Researcher: The target is a bacterial NIPSNAP domain-containing protein, and the binder is a 94-residue minibinder.
Target sequence: MDLSAIVQDIHRLNHQLELFERKYGVMSYTFYESYISGEEPGNDAWVLDFEKWAGLYEVWRDRQQAYEDAVQHIREEQPSLSKVIQAVAA
Starting binder sequence: MPSEEEREEIERKRRQAERIIESLRRSGMPERKVKRRELILNYAFDALDSAYDLSPEAAQLLRERAAGLIEALGDADPENREALYELARWILER

Backbone model:
């Protein structure tokens, strides 16, 4: 069970996404909607940042799905939060 | 964290990418287009650095994205296509 590794991924990705959100003043999902629609960066200085931001957001979405899947699997075998915590701690 | 041997190999690959960019400048490609390609290559190496901090599964996703962007550069650049495809494959195998 890799739940703790998934949680660590999410925390690391959240930190990086937060840096971009604070730098550009928008939440990552708003940025990503514009990015995936094909909108060009309004400033050439943003190109590298926008590629990094998009890549990190895509991986973050995958890690969120992995977390949901892992929790659902644990619930099918161990339906209480206490048991989930105990299983991860072991 | 990459080993010292791996860091040396990454540095060799960075220099290969720099040579590709210089060849494009010498060929007369407009500087704006050269800069865009340089930024994509820089992203790819930054993604490799970021991948070392993630789980193997998450790291592979990031490497796959970077490799895809480099493959697209090779699609658009017949003169450097073989080198760019080789770089993309190398990134995936990290």
């Amino acid at each position: 069970m890799d739940l703790s590794a998934i949680v660590q991924d999410i925390h690391r990705l959240n930190h990086q996404l937060e840096l971009f959100e604070r730098k550009y003043g928008v939440m990552s999902y708003t940025f990503y909607e514009s990015y995936i629609s094909g909108e060009e960066p309004g400033n050439d200085a943003w190109v590298l940042d926008f590629e990094k931001w998009a890549g990190l957001y895509e991986v973050w979405r995958d890690r969120q799905q992995a977390y949901e899947d892992a929790v659902q699997h644990i619930r099918e075998e161990q339906p209480s939060l206490s048991k989930v915590i105990q299983a991860v701690a072991a | 964290m990459p080993s010292e041997e791996e860091r040396e190999e990454i540095e060799r690959k960075r220099r290969q990418a720099e040579r590709i960019i210089e060849s494009l400048r010498r060929s007369g490609m407009p500087e704006r287009k050269v800069k865009r390609r340089e930024l994509i290559l820089n992203y790819a190496f930054d993604a490799l650095d970021s991948a070392y901090d993630l789980s193997p599964e998450a790291a592979q996703l990031l490497r796959e994205r970077a490799a895809g962007l480099i493959e697209a550069l090779g699609d658009a650049d017949p003169e450097n296509r073989e080198a760019l495809y080789e770089l993309a494959r190398w990134i995936l195998e990290r």
Structures and outcomes alike are computed, read from a model's own scoring of the interface, and nothing here is measured. Tell me plainly whether R36->M, on the binder's helix 2, helps or harms binding.

Modeller: It harms predicted binding, so the starting design stays the current lead. R36 forms a salt bridge with the target's E40 and lies against its V47. M36 has no lasting contact with either. Methionine is uncharged, so it cannot replace the charge pair, and here it doesn't hold on to V47 either.

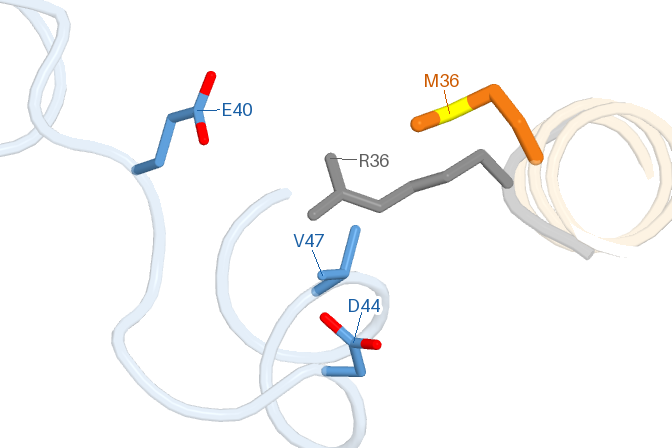
Binder change R36->M, with the old side chain in gray, the new one in orange and the target's E40, D44 and V47 in blue. Here and below, any dashes link polar atoms that lie close in one sampled model; only those that persist from model to model count as bonds in the text.

Researcher: Real talk, is R65->Y on helix 3 bad news for binding?

Modeller: Yes, predicted binding suffers badly, and the current lead is unchanged. R65 does a lot of work: its side chain hydrogen-bonds to the target's Y35 and to the backbone of E51, forms salt bridges with E51 and E58, and rests on A54 and G55. Y65 still reaches E51 with a hydrogen bond and touches A54, G55 and E58, but tyrosine has no positive charge to offer two acidic residues, which probably accounts for much of the loss. Elsewhere, the binder's L39 comes off V47 and D46 no longer packs against K52.

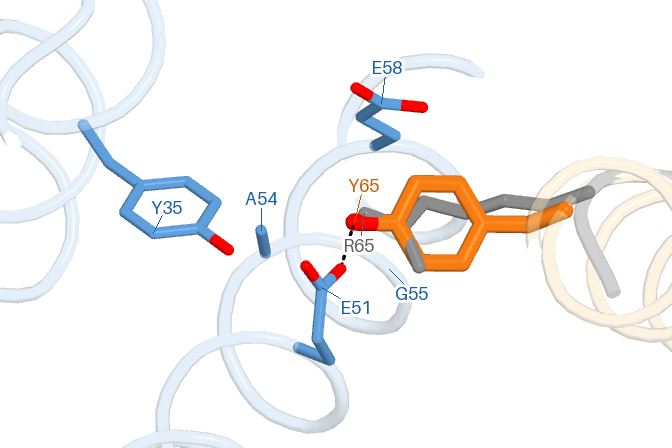
Binder change R65->Y beside the target's Y35, E51, A54, G55 and E58.

Researcher: Next is a pair, L39->Q/L54->F, one on helix 2 and one in the loop after it. With respect to the target, does this design bind more tightly than the current lead?

Modeller: Yes, it is predicted to bind more tightly, and it becomes the current lead. Q39 keeps the contact with the target's V47 that L39 had. F54 covers more ground than L54 did, touching D9 and R12 as well as L13. The larger aromatic side chain may be what helps, but the two changes came together, so neither can claim the credit. Nearby, the binder's I40 now meets E51, while A58 loses most of its contact with R63.

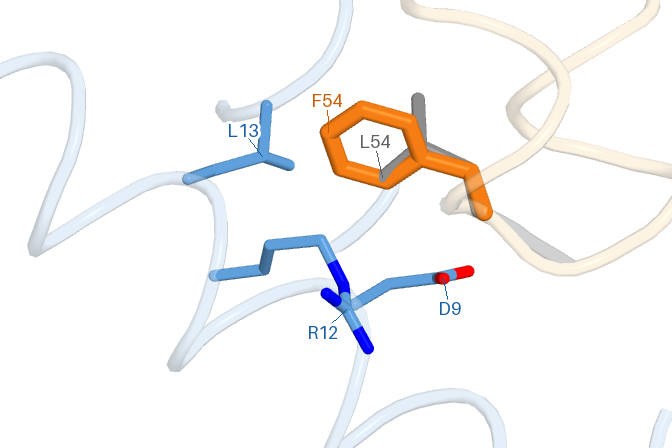
Binder change L54->F against the target's D9, R12 and L13.

Researcher: Would you say E57->D, at the start of helix 3, is a gain or a loss for binding?

Modeller: Seemingly a loss: predicted binding is weaker, and the current lead stands. E57 has only a light contact with the target's R63. D57 touches M1 instead. Aspartate carries the same charge on a shorter side chain, so reach may matter here. The larger differences are on helix 2, where R32 and R36 lose their salt bridges with D44 and E40, and Q39 loses V47. The contacts don't show why so small a change is felt that far away.

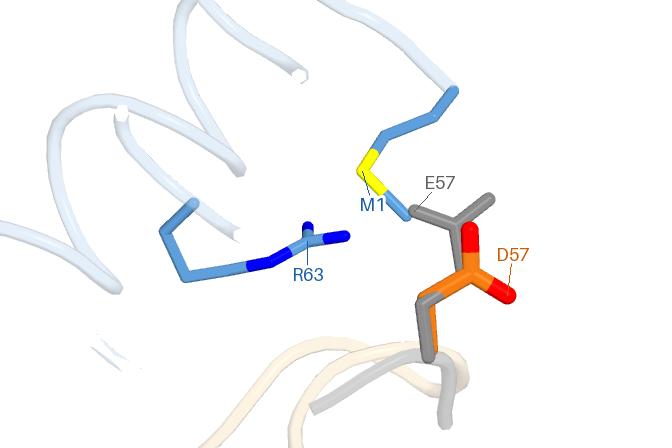
Binder change E57->D near the target's M1 and R63.

Researcher: Now F54->Y/L62->A, in the loop and on helix 3. Does this pair help or harm the binder's binding?

Modeller: It harms it, with a large predicted drop, and the current lead is kept. F54 sits on the target's D9, R12 and L13, and L62 on V59. With both changed, the model no longer settles on a placement it trusts, so there are no new contacts to read. Alanine offers much less greasy surface than leucine, and tyrosine adds a polar group to the ring. Either could contribute, and this design can't separate them.

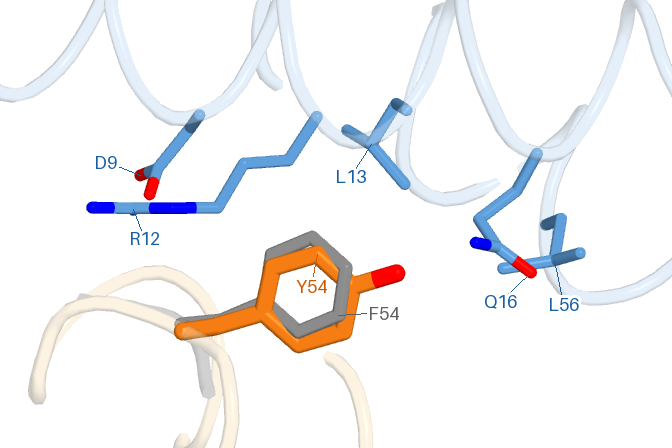
Binder change F54->Y, drawn with the target's D9, R12, L13, Q16 and L56.

Researcher: Is A58->W, also on helix 3, bad news?

Modeller: Yes, binding is predicted to be far weaker, and the lead doesn't change. A58 is a small residue making light contact with the target's D9, V59 and R63. With W58, the model can't place the binder reliably. Tryptophan is far bulkier than alanine, so the likely reading is that this close-set spot has no room for it.

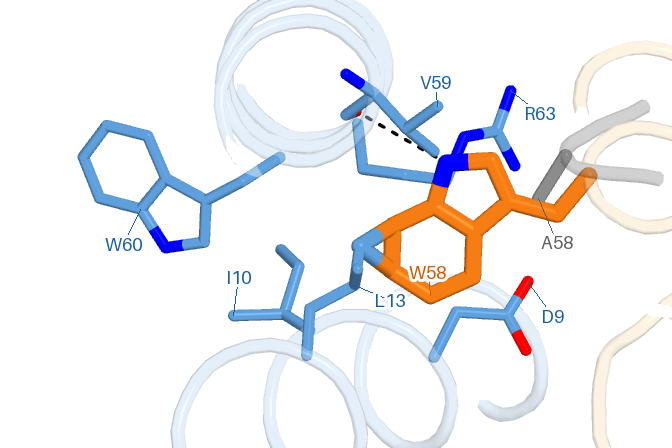
Binder change A58->W among the target's D9, I10, L13, V59, W60 and R63.

Researcher: Take Q39->R/Y43->E, both on helix 2. Does this design bind more tightly than the current lead?

Modeller: No, predicted binding is weaker, and the current lead remains. Q39 lies on the target's V47, and Y43 covers E51 and K52. Both replacements end up against L48 instead. R32 and R36 also lose their salt bridges with D44 and E40, and R36 leaves V47. Putting charged side chains on greasy L48 looks like a poor trade, though the pair can't show which change costs more.

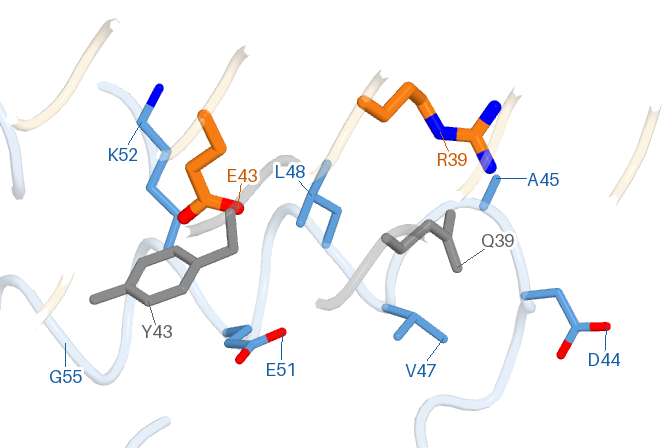
Binder changes Q39->R and Y43->E near the target's D44, A45, V47, L48, E51, K52 and G55.

Researcher: Back to position 36 with R36->Y. A gain or a loss, in your view?

Modeller: Seemingly a gain: binding is predicted to improve, and this design becomes the current lead. Y36 gives up the salt bridge with the target's E40 but stays on V47, which M36 failed to do in the earlier design. That suggests contact with V47 counts for more here than the charge pair, and an aromatic ring is well suited to a greasy neighbor.

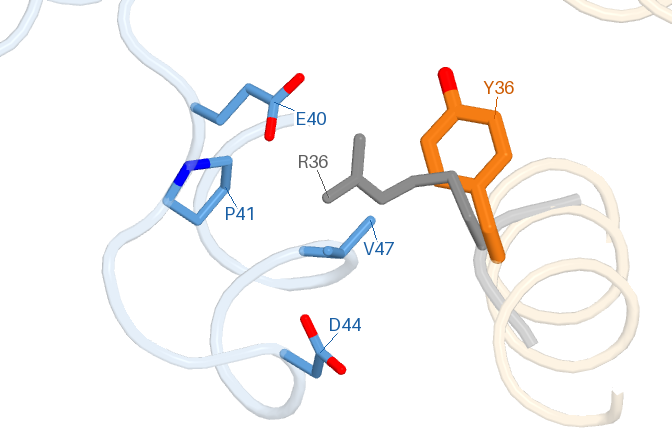
Binder change R36->Y with the target's E40, P41, D44 and V47.

Researcher: And N42->Q, further along helix 2: does it help or harm binding?

Modeller: It helps, by prediction, and is carried forward as the current lead. N42 only grazes the target's L48, while Q42 makes fuller contact with it. Glutamine has the same polar end group as asparagine on a longer side chain, so the added reach is a likely reason. The side chain of the binder's Q39 also gains a hydrogen bond to the backbone of L48.

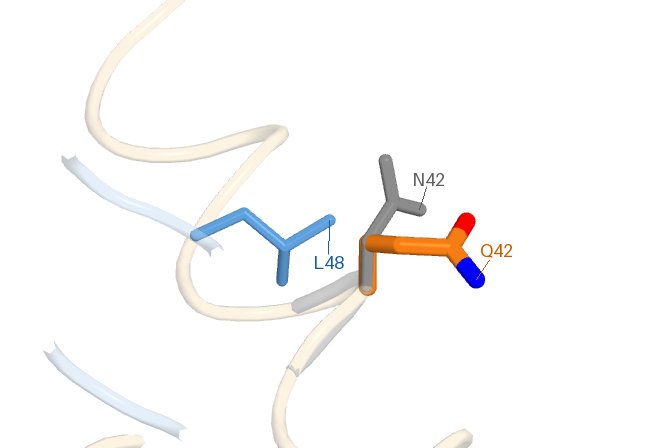
Binder change N42->Q against the target's L48.

Researcher: Is R65->H bad news for binding?

Modeller: Yes, very bad: the predicted loss is large, and the current lead holds. R65 still has its full set of contacts in this lead, with Y35, E51, A54, G55 and E58 of the target. H65 keeps only G55. Histidine is smaller than arginine and often uncharged, so it is poorly equipped to satisfy two acidic residues. The binder's Q39 also loses its hydrogen bond to L48.

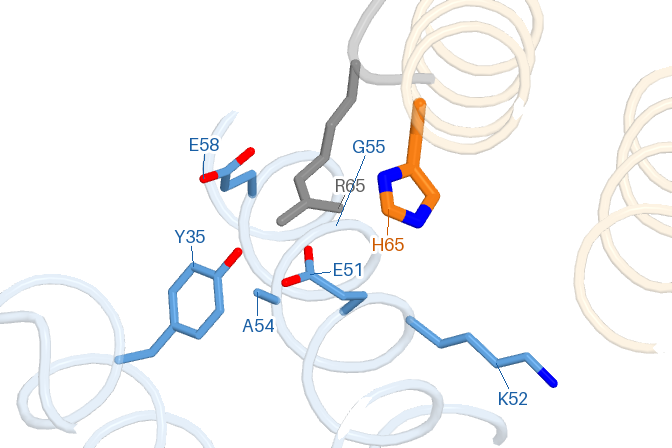
Binder change R65->H with the target's Y35, E51, K52, A54, G55 and E58.

Researcher: Does L62->M, on helix 3, make the binder hold the target more tightly than the current lead does?

Modeller: No, predicted binding is essentially unchanged, so the lead stays as it is. L62 packs against the target's V59, and M62 meets it only lightly. L61 also comes off V59, and Q39 loses its hydrogen bond to L48. Those losses might be expected to cost something, and the contacts don't explain why they don't. Both side chains are greasy and similar in size, which may be enough.

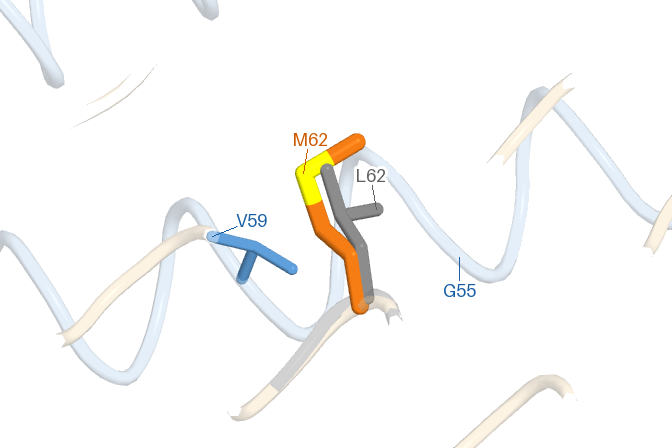
Binder change L62->M beside the target's G55 and V59.

Researcher: What about R65->K, which keeps the positive charge? Gain or loss?

Modeller: Seemingly a loss: predicted binding is weaker, and the current lead stays. K65 keeps the salt bridge with the target's E58 and touches G55 and V59, but the links to Y35 and E51 are gone. Charge alone seems not to be enough, since lysine has fewer groups than arginine for hydrogen bonding. The whole binder also shifts. Y36 and I40 gain contact with L48 and A58 with D9, while R32 loses its salt bridge with D44 and Q39 loses both V47 and L48.

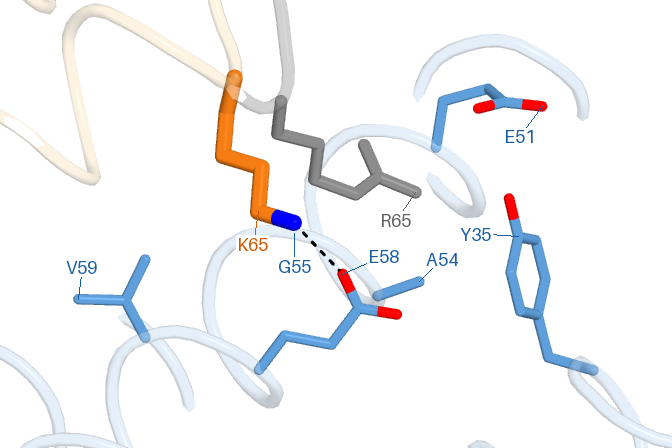
Binder change R65->K with the target's Y35, E51, A54, G55, E58 and V59.

Researcher: L69->S, further down helix 3: help or harm?

Modeller: Neither, really. Predicted binding is about the same, and the current lead is kept. L69 barely reaches the target's E51, and S69 does no more. Swapping a greasy residue for a small polar one probably matters little where there is so little contact.

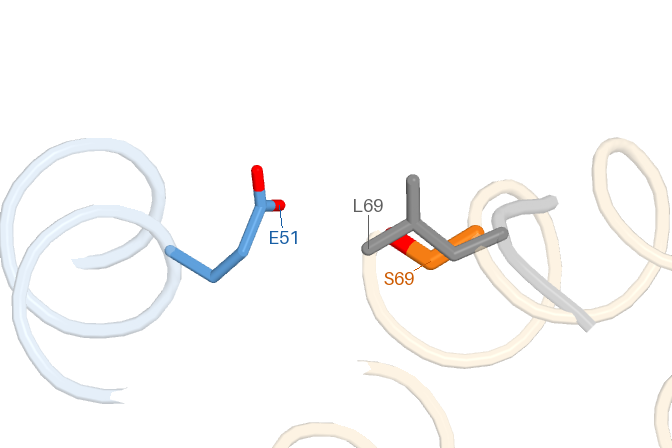
Binder change L69->S near the target's E51.

Researcher: Is the pair A58->K/L62->I, both on helix 3, bad news?

Modeller: Yes, predicted binding falls sharply, and the lead is unchanged. A58 lightly touches the target's D9, V59 and R63, and L62 rests on V59. With both changed, the model finds no placement it trusts. Lysine is long and positively charged, and R63 close by is positive too, so K58 is a reasonable suspect, but the pair doesn't prove it.

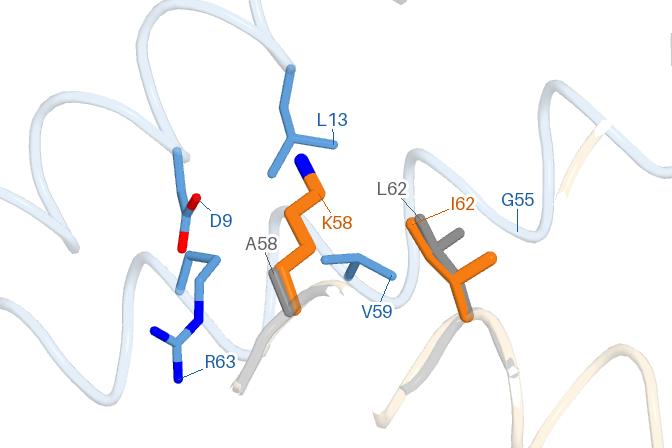
Binder changes A58->K and L62->I, laid onto the earlier design's pose, with the target's D9, L13, G55, V59 and R63.

Researcher: Does L61->M, next door on helix 3, bind more tightly than the current lead?

Modeller: No, predicted binding is essentially unchanged, and the current lead stays. L61 packs on the target's V59 and D62, and M61 does the same. One flexible, greasy side chain appears to stand in well for the other.

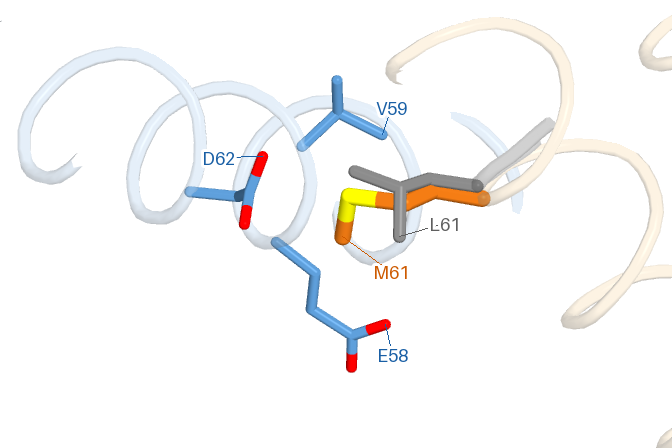
Binder change L61->M with the target's E58, V59 and D62.

Researcher: R65->V, then. A gain or a loss?

Modeller: Seemingly a loss, and a large one by prediction, so the lead is kept. V65 touches only the target's G55. Valine is short and uncharged, so it can't replace arginine's salt bridges or hydrogen bonds with Y35, E51 and E58. The binder shifts here too: Y36 and I40 move onto L48 and A58 onto D9, while Y36 and Q39 leave V47 and R32 loses D44.

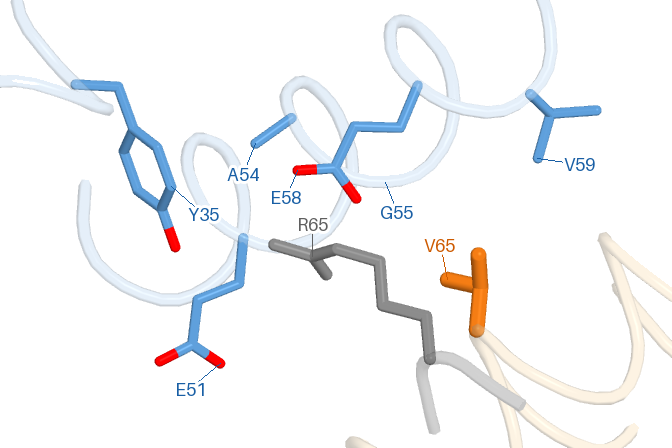
Binder change R65->V with the target's Y35, E51, A54, G55, E58 and V59.

Researcher: And L62->D/R65->H, two changes on helix 3: help or harm?

Modeller: Harm, with a large predicted loss, and the current lead stands. The model can't place this design with confidence, so the contacts of L62 with the target's V59, and of R65 with its several partners, have no readable replacement. R65->H alone was already predicted to be very costly. A charged aspartate facing greasy V59 is unlikely to help, but its own share can't be separated.

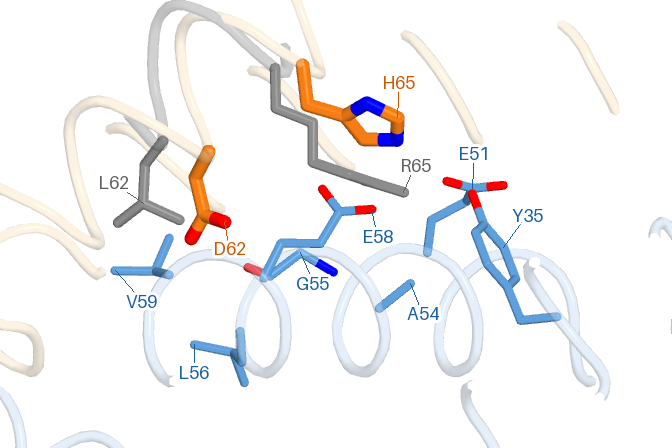
Binder changes L62->D and R65->H, laid onto the earlier design's pose, with the target's Y35, E51, A54, G55, L56, E58 and V59.

Researcher: Which design is best overall, then?

Modeller: The one that took the lead with N42->Q. It differs from the start by R36->Y, L39->Q, N42->Q and L54->F, and is predicted to bind far better than the starting design.
Final binder sequence: MPSEEEREEIERKRRQAERIIESLRRSGMPERKVKYREQILQYAFDALDSAYDFSPEAAQLLRERAAGLIEALGDADPENREALYELARWILER

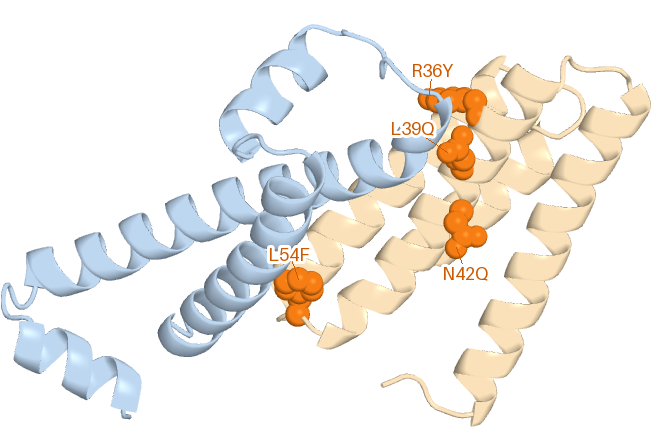
The whole final complex, target in pale blue and binder in pale orange, with the changed side chains as orange spheres.

Researcher: So what does this target want from a binder?

Modeller: Above all, the predictions favor arginine at 65. It meets the target's Y35, E51 and E58 while resting on A54 and G55, and tyrosine, histidine, valine and even lysine all do worse there.

On helix 2, they favor side chains that stay on V47 and L48. At 36, tyrosine does better than arginine, and methionine does worse. At 42, glutamine does better than asparagine. Q39 and F54 arrived together, so their shares are unknown, but F54 covers D9, R12 and L13, and the one design that altered it, alongside L62, fared much worse. Y43 is best kept on E51 and K52, though its only test also changed Q39.

On helix 3, 58 should stay small: tryptophan fails there, and lysine fails in company with L62->I. Positions 61 and 62 face V59 and accept methionine in place of leucine. Alanine, isoleucine and aspartate at 62 appear only in paired designs that fare badly, so they remain doubtful. Glutamate is preferred to aspartate at 57, and 69 has little influence.

R32, D46, D53 and S55 also touch the target, at D44, K52, R12 and D9 in turn. None of them was changed, so keeping them is sensible but untested. What to avoid is losing the positive charge and hydrogen bonds at 65, crowding 58, or trading contact with V47 for a side chain that doesn't hold it.